A nanobody against ribosomal protein eL30

The starting design is a nanobody that sits with its CDR3 along an exposed strand of the target, large ribosomal subunit protein eL30, and its CDR2 against a neighbouring helix. Nothing here is measured: the structures are predicted, and each effect on binding is a computed judgement of the modelled interface.

Target sequence: MDINRELRSAIGTGNVQLGTSQCREAVAAGKAKLVLLARNCPAAAVEDIERGEVPVYHFDGTNADLGIACGKPFGISAVTILDGGNSEILGLCATL

Starting nanobody: DVQLVESGGGLVQPGGSLRLSCAASGFTFSTVNTGWFRQAPGKEREFIGAIRNIGDRTYYAVSEKGRFTISRDNSKNTLYLQMNSLRPEDTAVYYCAAARERIFSRAAEFYKYWGQGTLVTVSS

Backbone model:
């Protein structure tokens, strides 16, 4: 799977929220289907999100790398997938 | 082949302690996140807690109230569950489970490998 391609597809065709604050809200509301966390996501945020029911994928890159993967000019510590749209991004959980 | 084998179950009195072990073989243990689940008679499988592949973070179900401690020793390919202050309602079959290191979840459906279970009975 090309994670960058699938993330950009999910952003364009689905429902994706960026940032740790929106991630925490979506997880608490039970709306999040998958969360991707940057390698350098702050420890407190990681703990809050992992305490929830949503599966977490630990992205192999920093917040700068995850921002690039999403096609954004800024760093992103957390990406929350509420609806994958036409992407195959939710397959990250199914490839076990 | 991949195997997870629980041991250490048995009969214990209320208020007692028990340490469960889960021996892993057939794969590189440090590449998996691991967790403990239990299933009491007539109930659905219940998450107890999980520990990341390198042991840096541990998560517990709220219901445990600090009575249980999960640890792992990657040099021995073994996952542990220390259970203290045991109550009759802790009576269940206890299972260890494993998932790939990049995936972390509290939900059983994301764990690919499961042990056979070990019975813990808490009774006078």
């Amino acid at each position: 799977m090309d994670i960058n391609r699938e993330l950009r597809s999910a952003i364009g065709t689905g429902n994706v929220q960026l940032g740790t604050s929106q991630c925490r809200e979506a997880v608490a509301a039970g709306k999040a289907k998958l969360v991707l966390l940057a390698r350098n996501c702050p420890a407190a945020a990681v703990e809050d999100i992992e305490r929830g029911e949503v599966p977490v994928y630990h992205f192999d890159g920093t917040n700068a790398d995850l921002g690039i993967a999403c096609g954004k000019p800024f760093g992103i510590s957390a990406v929350t997938i509420l609806d994958g749209g036409n992407s195959e991004i939710l397959g990250l959980c199914a490839t076990l | 082949d991949v195997q997870l084998v629980e041991s250490g179950g048995g009969l214990v009195q209320p208020g007692g302690s028990l340490r469960l072990s889960c021996a892993a073989s057939g794969f590189t243990f440090s590449t998996v996140n691991t967790g403990w689940f239990r299933q009491a008679p007539g109930k659905e499988r219940e998450f107890i807690g999980a520990i990341r592949n390198i042991g840096d973070r541990t998560y517990y179900a709220v219901s445990e109230k600090g009575r249980f401690t999960i640890s792992r020793d990657n040099s021995k390919n073994t996952l542990y569950l220390q259970m203290n202050s045991l109550r009759p309602e802790d009576t269940a079959v206890y299972y260890c489970a494993a998932a790939r290191e990049r995936i972390f979840s509290r939900a059983a459906e994301f764990y690919k490998y499961w042990g056979q279970g070990t019975l813990v009975t808490v009774s006078s």

Numbering is sequential along each chain and follows no antibody scheme. In CDR3, Arg102 and Phe104 make backbone hydrogen bonds with target His58 and Val56, while binder Ile103 and Phe110 cover a patch formed by target Pro55, Tyr57 and Cys93. Each step is made on the best design so far, which I call the reference, and all changes are in the binder.

The first step changes arginine 57 to valine and arginine 106 to isoleucine, and it ranks better. Binder Arg57 lies against target Ala43 and Val46, whereas the valine only grazes target Glu50. Binder Arg106 leans on target Arg51 and hydrogen-bonds to its backbone; the isoleucine settles on the target's Gly52 and Glu53 instead. Binder Tyr59 also loses its hold on target Glu50, and binder Ser105 eases off target Pro55. Neither change can be credited alone, and both enter the reference.

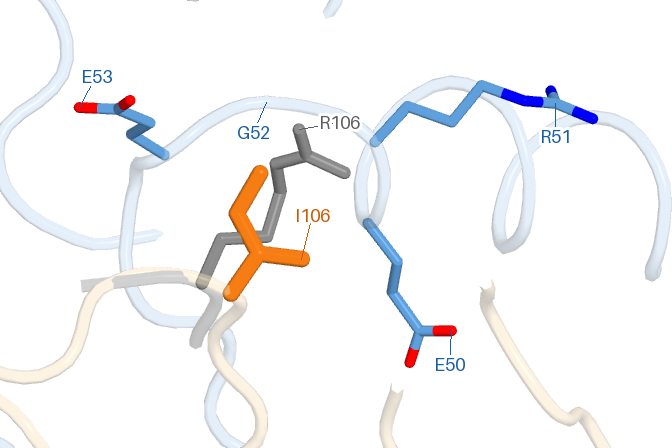
Arginine 106 to isoleucine beside target Arg51, Gly52 and Glu53, with the old side chain gray, the new one orange and target residues blue. Here and below, any dashes link polar atoms that lie close in one sampled model; the description keeps to bonds found in a majority of the models.

Serine 105 to asparagine is predicted to be strongly deleterious. The serine just brushes target Glu53, Val54 and Pro55, and the variant has no reliable placement on the target. I suspect that the longer, polar amide fits poorly against this loop. Serine stays.

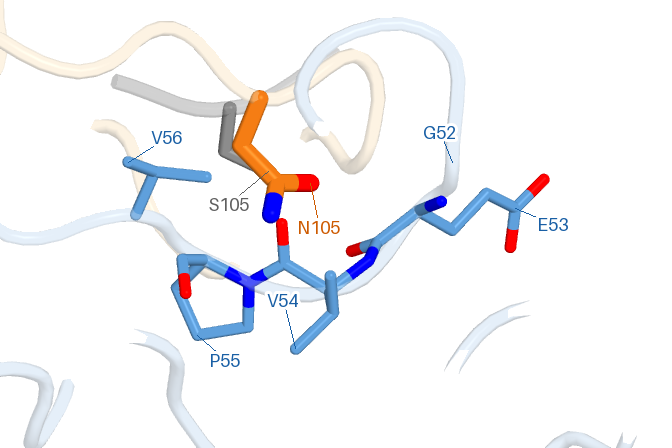
Serine 105 to asparagine, overlaid on the reference pose near target Glu53, Val54 and Pro55.

With tyrosine 59 to tryptophan and isoleucine 103 to arginine, predicted affinity is far lower. In the reference, Tyr59 rests on target Arg51, and Ile103 on target Tyr57 and Cys93. The variant's pose is uncertain. A charge on that largely nonpolar patch is a plausible cause, though the bulkier tryptophan could contribute. Neither is kept.

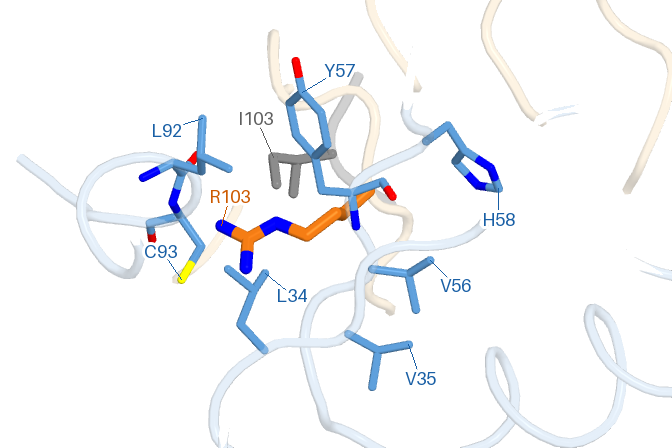
Isoleucine 103 to arginine, overlaid on the reference pose among target Leu34, Tyr57, Leu92 and Cys93.

Arginine 102 to histidine ranks far worse and is dropped. Besides its backbone pairing, the arginine lies along target Tyr57, makes a further hydrogen bond to the target His58 backbone and forms a salt bridge with target Asp60. Histidine may be too short to cover this surface, but without a dependable pose I cannot say which loss matters.

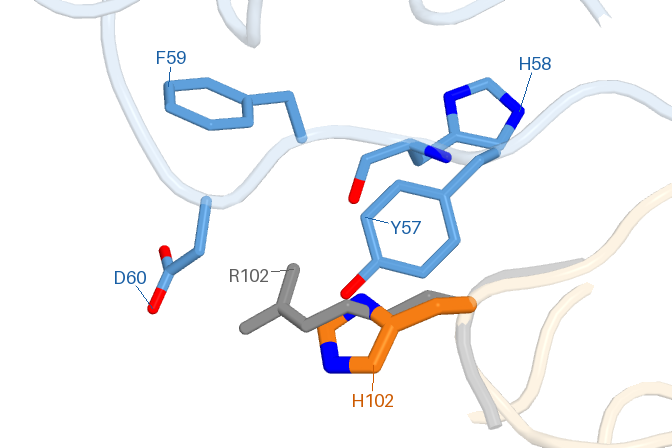
Arginine 102 to histidine beside target Tyr57, His58 and Asp60.

Pairing glutamate 101 to aspartate with phenylalanine 110 to tryptophan underperforms badly in silico. Binder Glu101 hardly reaches target Tyr57, while binder Phe110 sits against target Pro55, Cys93 and Thr95. That makes the enlarged ring the likelier culprit, although the changes are not separated and no clear pose emerges. The reference stands.

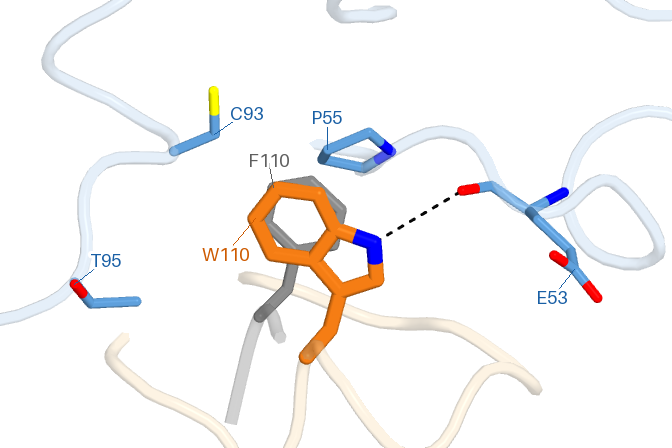
Phenylalanine 110 to tryptophan near target Pro55, Cys93 and Thr95.

Glutamate 109 to aspartate with phenylalanine 110 to leucine is far inferior by the score. Binder Glu109 only skims target Thr95, so suspicion again falls on position 110, where leucine stays hydrophobic but lacks the broad ring face. The variant cannot be placed with confidence, and both changes are discarded.

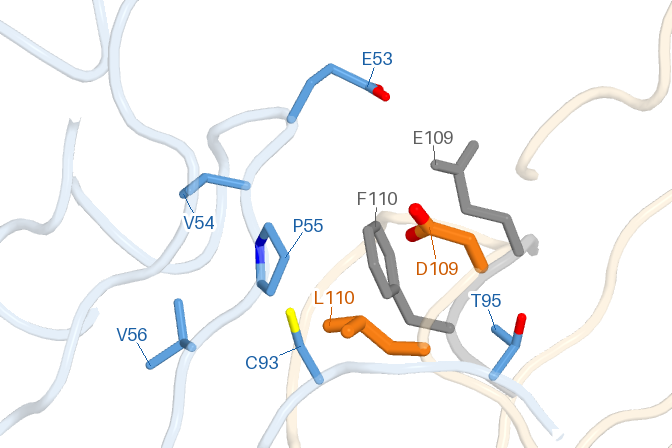
Phenylalanine 110 to leucine and glutamate 109 to aspartate, with target Pro55, Cys93 and Thr95.

Serine 105 to threonine ranks far better. Where serine makes only glancing contact with the target loop, threonine rests squarely on target Pro55. It keeps the hydroxyl and adds a methyl, which probably suits the nonpolar proline ring, and its branching near the backbone may steady CDR3. Thr105 joins the reference.

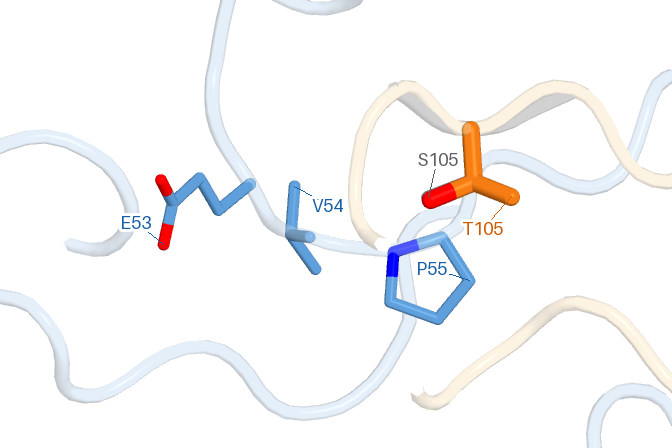
Serine 105 to threonine beside target Glu53, Val54 and Pro55.

Changing arginine 102 to tryptophan and phenylalanine 110 to histidine lowers predicted affinity sharply. This puts a bulky ring where the arginine meets target Tyr57 and Asp60, and a smaller, more polar one where the phenylalanine meets target Pro55. Either could explain the result, and the pose is too uncertain to decide. Neither goes forward.

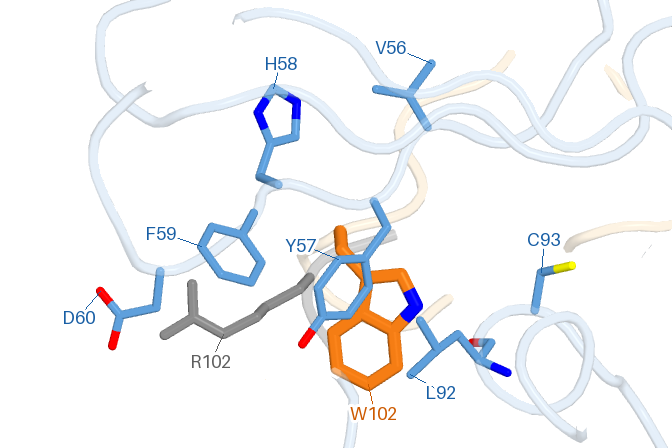
Arginine 102 to tryptophan, overlaid on the reference pose near target Tyr57, His58 and Asp60.

Tyrosine 59 to phenylalanine with isoleucine 106 to valine is predicted to be highly deleterious. In the current reference, Tyr59 again hydrogen-bonds to target Glu50, and Ile106 covers target Gly52 and Glu53. The step removes only a hydroxyl and a methyl, yet leaves no trustworthy pose, which suggests that at least one of those groups matters. Both residues stay as they are.

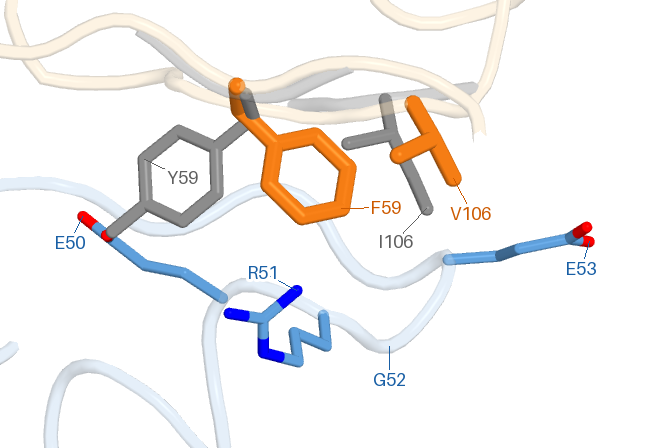
Tyrosine 59 to phenylalanine and isoleucine 106 to valine, overlaid on the reference pose along target Glu50 to Glu53.

Taking valine 57 back to arginine ranks far worse. The valine has no consistent target contact and the variant has no settled pose, so contacts do not explain this. Still, the step isolates one of the earlier paired changes and shows that valine is preferred in this background. It remains.

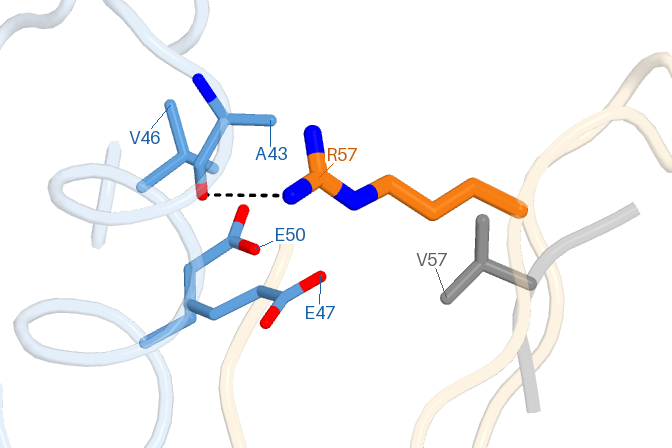
Valine 57 to arginine near target Ala43, Val46, Glu47 and Glu50.

Arginine 52 to tyrosine outperforms the reference in silico. The binder's arginine forms a salt bridge with target Glu50; the tyrosine hydrogen-bonds to the same glutamate and also lies against it. My reading is that a polar contact backed by ring packing is worth more here than the charge pair. Tyr52 is carried forward.

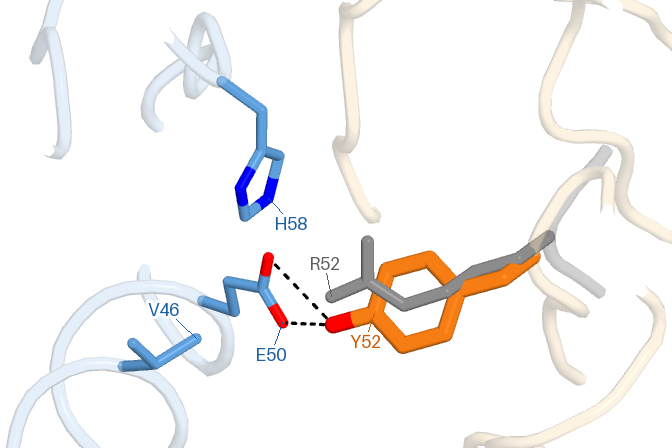
Arginine 52 to tyrosine beside target Val46, Glu50 and His58.

For threonine 105 to leucine, predicted affinity is much lower. Threonine sits on target Pro55, whereas the leucine variant finds no convincing position. Taken with asparagine, this suggests a site with room for an extra methyl but not for a longer side chain, whether polar or greasy. Threonine is retained.

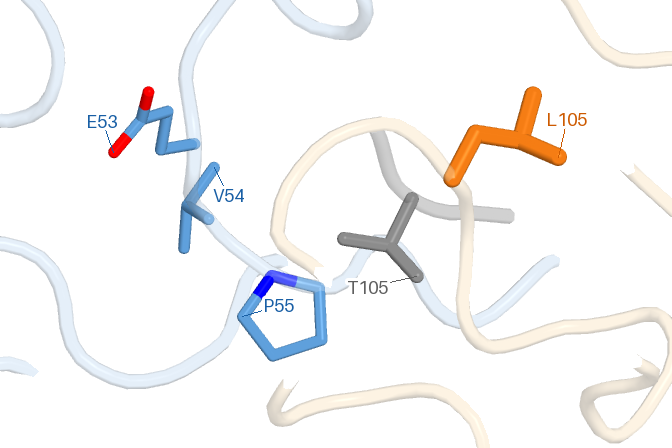
Threonine 105 to leucine, overlaid on the reference pose by target Glu53, Val54 and Pro55.

Arginine 102 to valine is greatly inferior by the score and is set aside. The pose is unreliable, but a side chain this short presumably cannot stretch along target Tyr57 as the arginine does, and it offers no polar contacts in exchange.

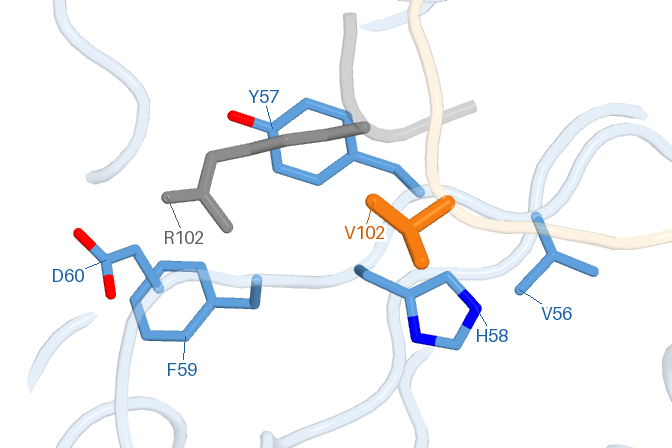
Arginine 102 to valine, overlaid on the reference pose along target Val56 to Asp60.

The change of arginine 100 to serine underperforms by a wide margin in silico. In the reference, Arg100 hydrogen-bonds to the backbone of target Gly91 and Ala94, at the end of a helix. Serine probably cannot span that distance, and the variant has no well-defined pose. Arginine stays.

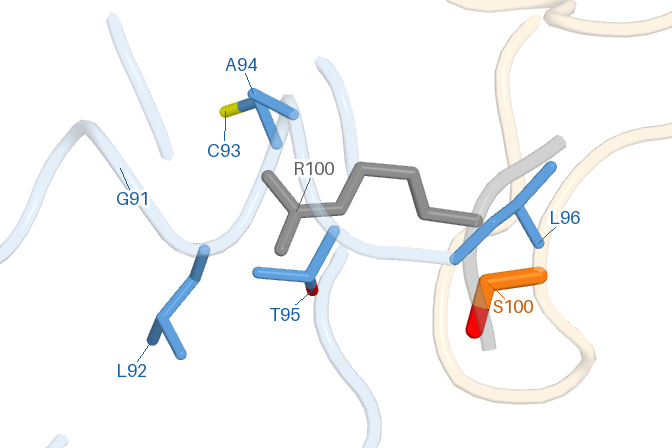
Arginine 100 to serine beside target Gly91 to Leu96.

Arginine 102 to tyrosine with lysine 112 to valine is predicted to be about neutral. The tyrosine keeps the backbone pairing with target His58 and the packing against target Tyr57, but gives up the extra hydrogen bond and the contacts with target Asp60. Binder Val112 touches target Leu96, where the lysine touches target Thr95. Elsewhere, binder Tyr52 gains contact with target His58, binder Arg100 trades its bond to target Gly91 for packing against target Cys93 and Ala94, and binder Phe110 leaves target Cys93. The salt bridge therefore looks dispensable in this combination, although Val112 or these shifts may be compensating. The reference is unchanged.

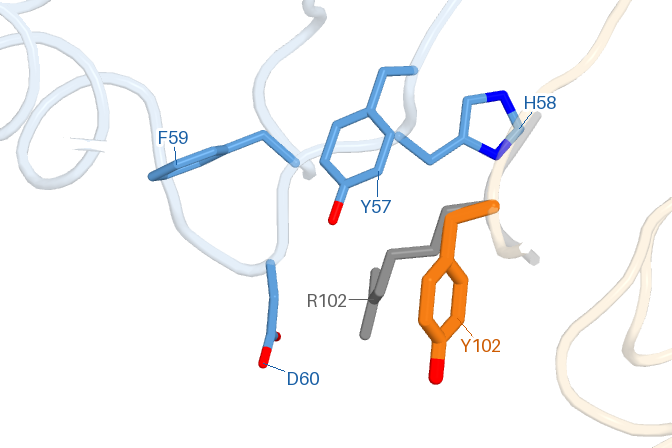
Arginine 102 to tyrosine beside target Tyr57, His58 and Asp60.

Glutamate 101 to methionine ranks far worse and is not kept. The glutamate scarcely meets target Tyr57, and the variant has no secure pose, so the contacts give no explanation. An effect on the shape of CDR3 is possible.

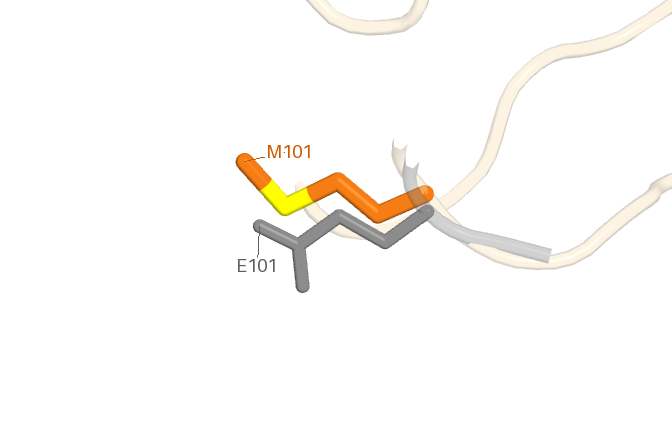
Glutamate 101 to methionine, with no target residue close enough to be drawn.

The best design overall carries arginine 52 to tyrosine, arginine 57 to valine, serine 105 to threonine and arginine 106 to isoleucine. It ranks far better than the start, and its interface is predicted with confidence.

Final nanobody: DVQLVESGGGLVQPGGSLRLSCAASGFTFSTVNTGWFRQAPGKEREFIGAIYNIGDVTYYAVSEKGRFTISRDNSKNTLYLQMNSLRPEDTAVYYCAAARERIFTIAAEFYKYWGQGTLVTVSS

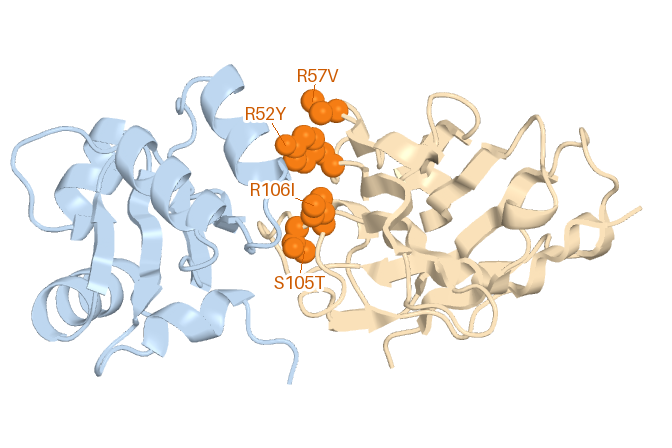
The whole final complex, with the target pale blue, the binder pale orange and the side chains that differ from the start as orange spheres.

For this target, the predictions favor a CDR3 whose backbone at 102 and 104 pairs with target His58 and Val56, flanked by closely fitted packing. Binder Ile103 covers target Tyr57 and Cys93, binder Thr105 and Phe110 meet target Pro55, and binder Ile106 lies over target Arg51 to Glu53. Position 100 favors arginine, which reaches the target backbone. Position 102 appears to need a side chain that can lie along target Tyr57: arginine, or tyrosine when accompanied by Val112. In CDR2, the predictions favor Tyr52 against target Glu50, Tyr59 against target Arg51, and valine over arginine at 57.

They argue against asparagine or leucine at binder position 105, histidine or valine at 102, serine at 100 and methionine at 101. A charge at 103, replacement of Phe110, and trimming of Tyr59 or Ile106 also look best avoided, though that evidence comes only from paired changes.